# Editing a minibinder against a Bacteroidota response regulator

The target was a response regulator from Bacteroidota, possibly just one domain of it, and the binder was a helical design of 63 residues.

Target sequence: MSKVDKILVYLADDDFDDRELFVDALSELPLSTEILQFSNGIELMDCLFTNKTLPHIIFLDLFMPYMDGFDCLLDIRNFTKFKNIKIVVYSSVFQEREVRQLREDGANGYIQKPNSYIVLKNLIYKAIHSLSSQPNESSHFEILI

Starting binder: LSERMRNFVALVYREVWERIKGKSRRRRREVMKGVFAILNAAMALPEEDVDFDGTRARSLALA

The target's site combined hydrophobic residues (Ile42, Met45, Phe49, Met67, Phe79) with several aspartates (Asp46, Asp68, Asp71, Asp75), and the binder's first two helices lay against it. All structures and binding outcomes here were computed, not measured. Each variant was built on the current lead, initially the starting binder, and compared with it.

## Variant 1: R6Y

Binder Arg6, in helix 1, hydrogen-bonded to the backbone of target Thr50 and rested against Thr50, Asn51 and Lys52. R6Y seemed to diminish predicted affinity. The tyrosine touched only target Lys81, so losing the backbone bond was a likely cost.

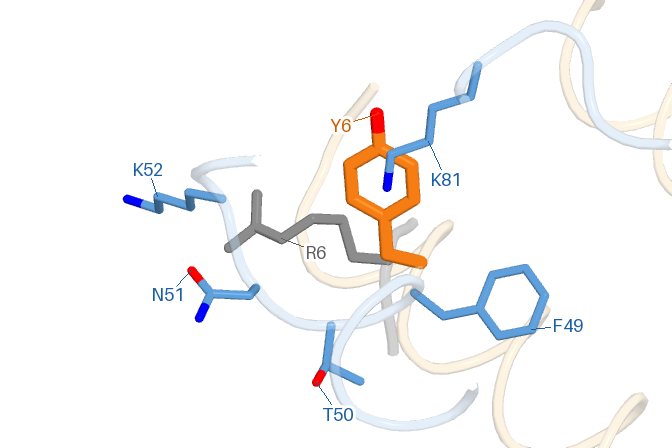
R6Y near target Thr50, Lys52 and Lys81, with the old side chain gray, the new one orange and target residues blue. Throughout, dashed lines are the polar contacts of just the one model drawn; the description keeps to bonds found in a majority of the models.

## Variant 2: F36K

Binder Phe36, in helix 2, lay against target Asp75, Asn78 and Phe79. When F36K went into the binder, predicted affinity fell sharply. Lysine kept those neighbors and formed a salt bridge to Asp75, while binder Arg29 lost its own. That exchange probably failed to repay the cost of partly burying a charge.

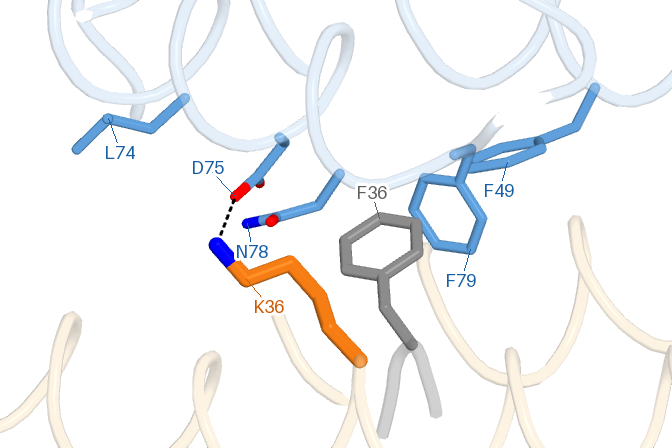
F36K beside target Asp75, Asn78 and Phe79.

## Variant 3: R6F and W17M

In helix 1, binder Arg6 held the backbone of target Thr50, and binder Trp17 covered target Ile42, Met67 and Asp71. The computed result for R6F with W17M was much weaker binding. The binder could not be placed reliably, and neither edit could be blamed alone.

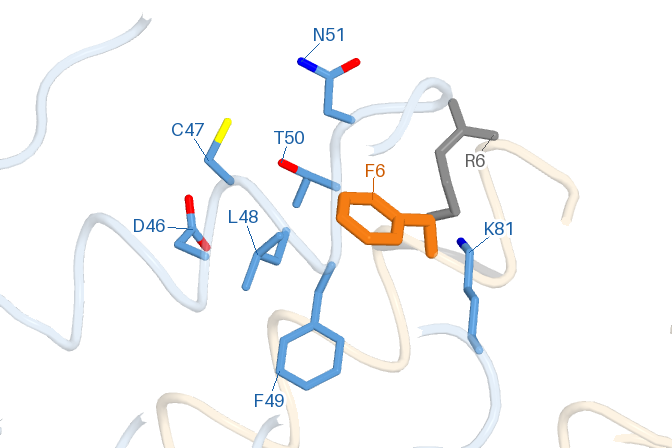
R6F overlaid on the earlier pose, near target Phe49, Thr50 and Asn51.

## Variant 4: A10E

Binder Ala10, in helix 1, only grazed target Asp46, Phe49 and Thr50. With A10E included, the binder was predicted to fall far behind the current lead. Glutamate pressed against all three, bringing its negative charge close to Asp46, and repulsion was the likely problem.

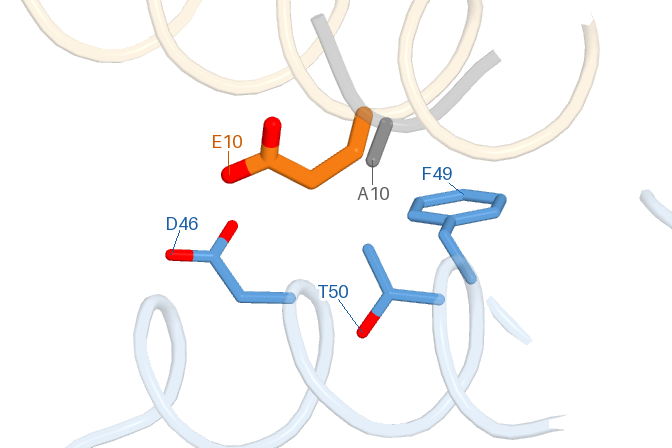
A10E facing target Asp46, Phe49 and Thr50.

## Variant 5: Y13L

Binder Tyr13, in helix 1, nestled among target Met45, Phe49 and Met67 and hydrogen-bonded to Asp75. As a result of Y13L, modelled affinity decreased steeply. The pose shifted, and leucine touched only target Asp46. With neither a ring nor a hydrogen-bond donor, its side chain apparently could not hold that spot.

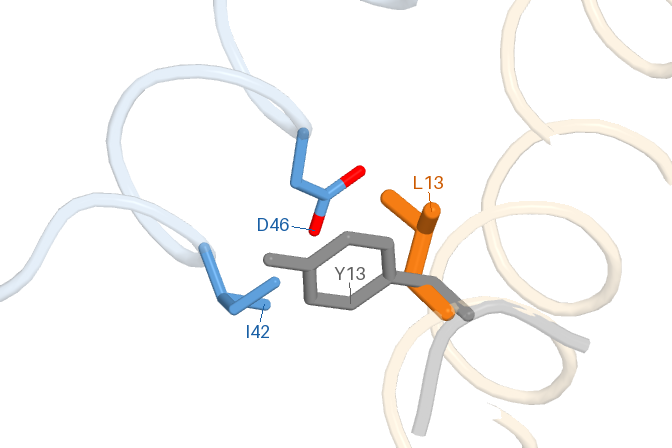
Y13L near target Ile42 and Asp46, with the old binder overlaid on the new pose.

## Variant 6: L11G

Binder Leu11, in helix 1, had no lasting contact with the target. The L11G variant outperformed the current lead in predicted binding and took its place. Glycine made no steady contact either, and binder Arg29 lost its salt bridge to target Asp75. The contacts did not explain the gain, and glycine usually destabilizes helices.

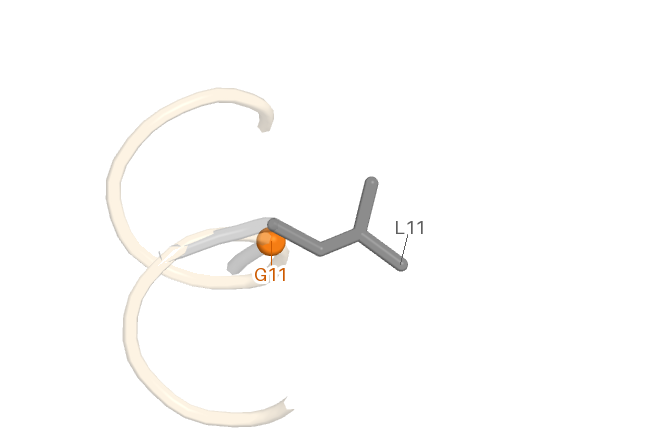
L11G, with no target residue close enough to draw.

## Variant 7: Y13H and E48P

Binder Tyr13 linked target Met45, Phe49 and Met67 with Asp75, while binder Glu48 sat in a loop without steady target contact. Together, Y13H and E48P seemed to enhance predicted affinity, and both were carried forward.

Histidine preserved the packing and the Asp75 hydrogen bond, and proline stayed out of the interface. Binder Arg29 gained a salt bridge to target Asp105, and binder Asn40 settled against target Thr80. The smaller ring may have fitted better, or proline may have stiffened the loop, but neither edit was tested alone.

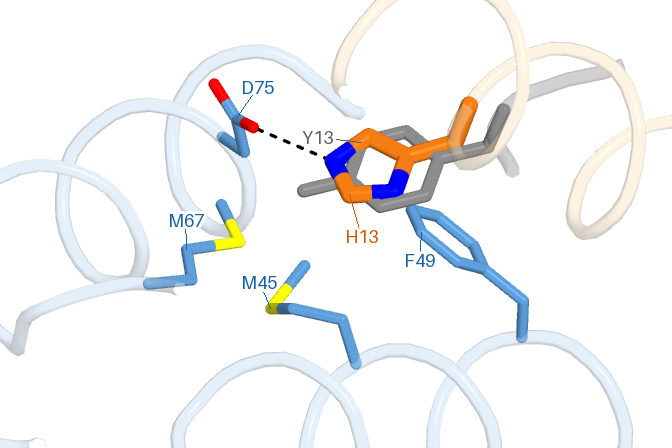
Y13H among target Met45, Phe49, Met67 and Asp75.

## Variant 8: R6M and R14P

Binder Arg6 bonded to the backbone of target Thr50, and binder Arg14 formed a salt bridge with target Asp46. When R6M and R14P went in, predicted affinity dropped heavily. No dependable pose emerged. Both polar side chains were gone and proline could have disrupted helix 1, but these effects could not be separated.

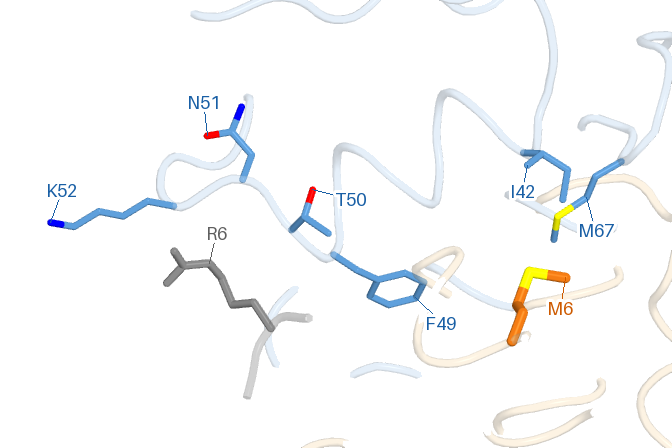
R6M overlaid on the earlier pose, near target Thr50, Asn51 and Lys52.

## Variant 9: N7L and F36S

Binder Asn7, in helix 1, brushed target Thr50, while binder Phe36 now contacted target Phe49, Asp75, Asn78 and Phe79. Far weaker binding was computed for N7L with F36S. Leucine still only brushed Thr50, whereas serine kept just Asn78 and Phe79. Lost hydrophobic bulk at position 36 looked the likelier cause, though N7L may have contributed.

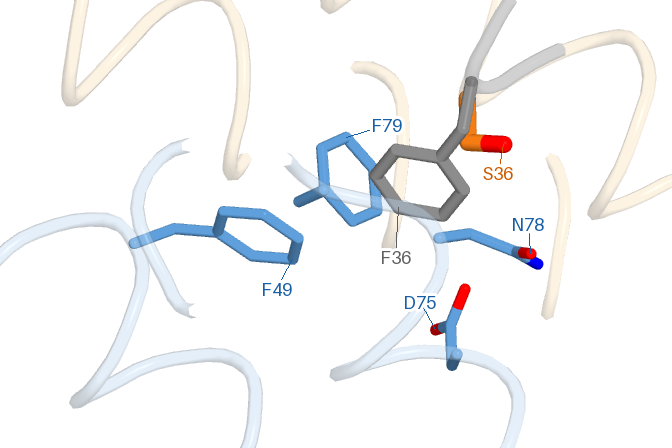
F36S beside target Phe49, Asp75, Asn78 and Phe79.

## Variant 10: F36L

The ring of binder Phe36 reached target Phe49 and Phe79 as well as Asp75 and Asn78. With F36L included, the binder was expected to track the current lead closely, and the edit was not kept. Leucine touched only Asp75 and Asn78, suggesting that a sizeable nonpolar side chain mattered more here than aromatic contact.

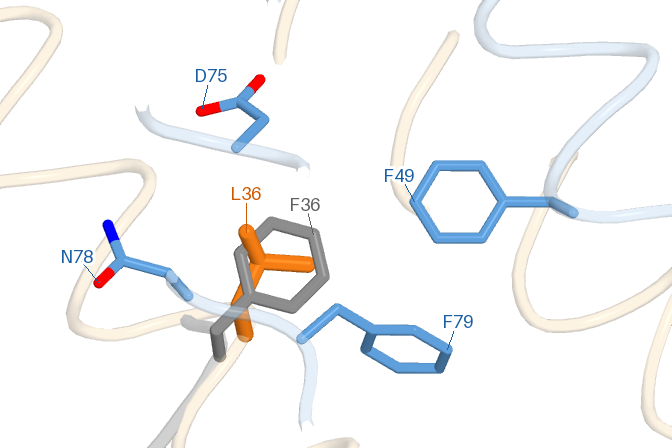
F36L beside target Phe49, Asp75, Asn78 and Phe79.

## Variant 11: R29V and F36L

Binder Arg29, in helix 2, leaned on target Leu74 and paired with Asp105, while binder Phe36 had the same four neighbors. After R29V and F36L, modelled affinity held, and the current lead stayed. Valine still reached Leu74, and leucine behaved as before. Since F36L alone was neutral, the Asp105 salt bridge appeared dispensable.

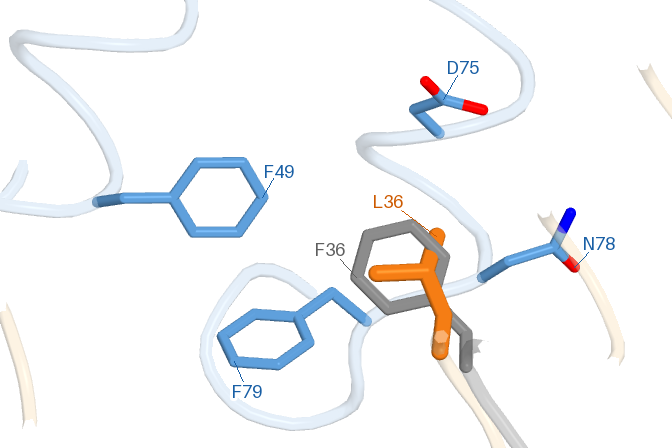
F36L in the double variant, with target Phe49, Asp75, Asn78 and Phe79.

## Variant 12: R25K

Binder Arg25, in helix 2, made salt bridges to target Asp68 and Asp71 and touched Phe70. The R25K variant's predicted binding paralleled the current lead's, and it was not adopted. Lysine held none of those contacts steadily, so they probably added little, as is common for salt bridges exposed to water.

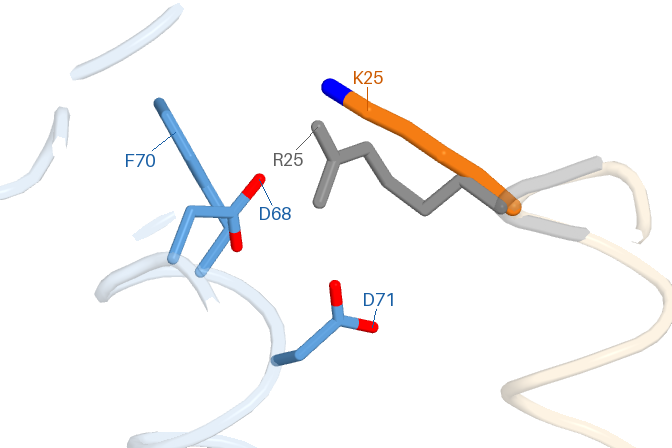
R25K near target Asp68, Phe70 and Asp71.

## Variant 13: W17K

Binder Trp17 covered target Ile42, Met67 and Asp71 and by now hydrogen-bonded to the Tyr66 backbone. W17K seemed to diminish predicted affinity greatly. Lysine kept only Met67 and added a salt bridge to target Asp75, apparently a poor substitute for the broad indole ring and its hydrogen bond.

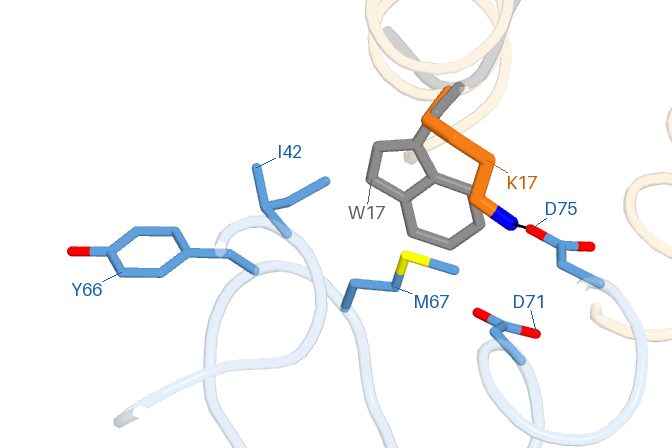
W17K among target Ile42, Tyr66, Met67, Asp71 and Asp75.

## Variant 14: M32K

Binder Met32, in helix 2, rested on target Asp75. When M32K was introduced, predicted affinity fell a long way. Lysine bridged to target Asp71 and Asp75, but binder Arg25 lost Asp71 and binder Phe36 lost target Phe49. Stripping water from the charges and disturbing nearby packing may have outweighed the new pairs.

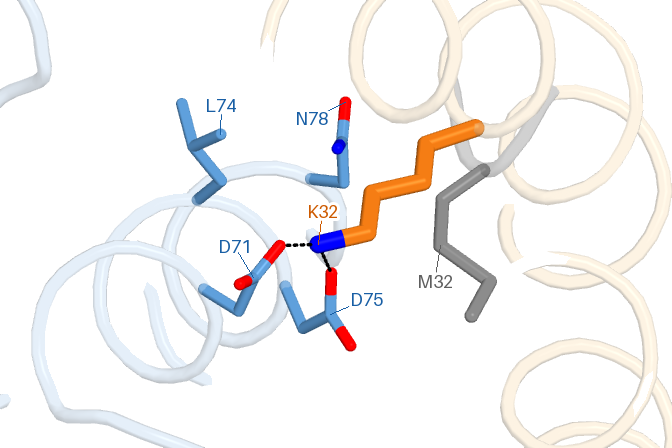
M32K near target Asp71, Leu74, Asp75 and Asn78.

## Variant 15: D53A

Binder Asp53, in helix 3, made no consistent target contact. Tighter binding was computed for D53A, which joined the current lead. Alanine also stayed off the interface, so the contacts offered no explanation. It may have stabilized the helix, or removing a negative charge may have eased the approach to an acidic site.

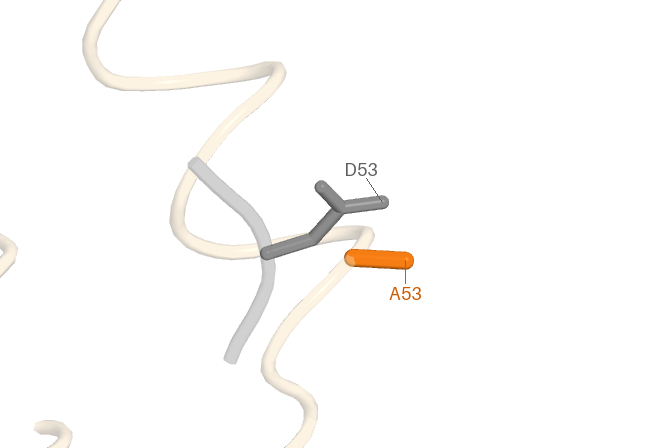
D53A, with no target residue within drawing range.

## Variant 16: R6F and A10S

Binder Arg6 still bonded to target Thr50 and touched Lys52, and binder Ala10 now sat against target Phe49. With R6F and A10S included, the binder was predicted to underperform the current lead. Both new side chains contacted Phe49, but the Thr50 backbone bond was gone. That echoed R6Y, although serine could have shared the blame.

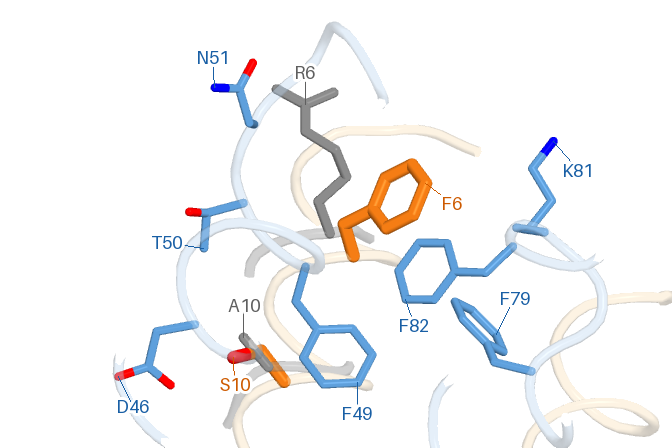
R6F and A10S near target Asp46, Phe49 and Thr50.

## Variant 17: R14M and N40F

Binder Arg14 paired with target Asp46. Binder Asn40, in helix 2, hydrogen-bonded to the backbones of target Asn78 and Thr80 and to the Thr80 side chain. As a result of R14M and N40F, predicted affinity decreased severely. The model found no trustworthy placement, and the loss of either set of polar contacts could have been responsible.

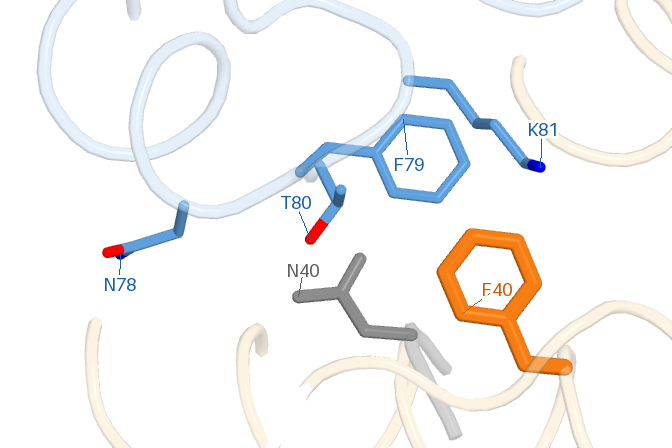
N40F overlaid on the earlier pose, near target Asn78, Phe79 and Thr80.

## The final design and what this target wants

The best design carried L11G, Y13H, E48P and D53A, and was predicted to bind far better than the start, with a confidently modelled interface.

Final binder: LSERMRNFVAGVHREVWERIKGKSRRRRREVMKGVFAILNAAMALPEPDVDFAGTRARSLALA

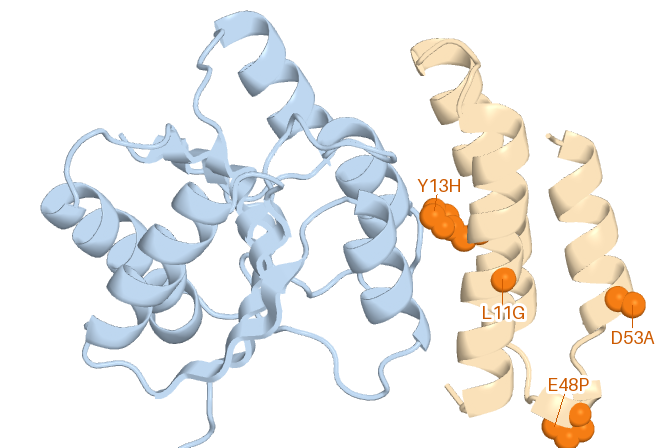
The final complex, with the target pale blue, the binder pale orange and side chains that differ from the start as orange spheres.

The predictions favored a binder with a hydrogen-bonding ring, histidine or tyrosine, at position 13, tryptophan at 17, and phenylalanine or leucine at 36. They also favored Arg6 reaching the backbone of target Thr50. Binder Arg14 and Asn40 looked worth keeping, though they were changed only in double edits, while binder positions 25 and 29 tolerated the replacements tried. Three of the four retained edits made no steady target contact, so positions outside the interface deserved attention too.

The predictions disfavored glutamate at binder position 10, next to target Asp46, and lysine at binder positions 17, 32 and 36. Each lysine found an aspartate, yet each was computed to bind much more weakly: acidic as the site was, those positions did best with bulky, uncharged side chains.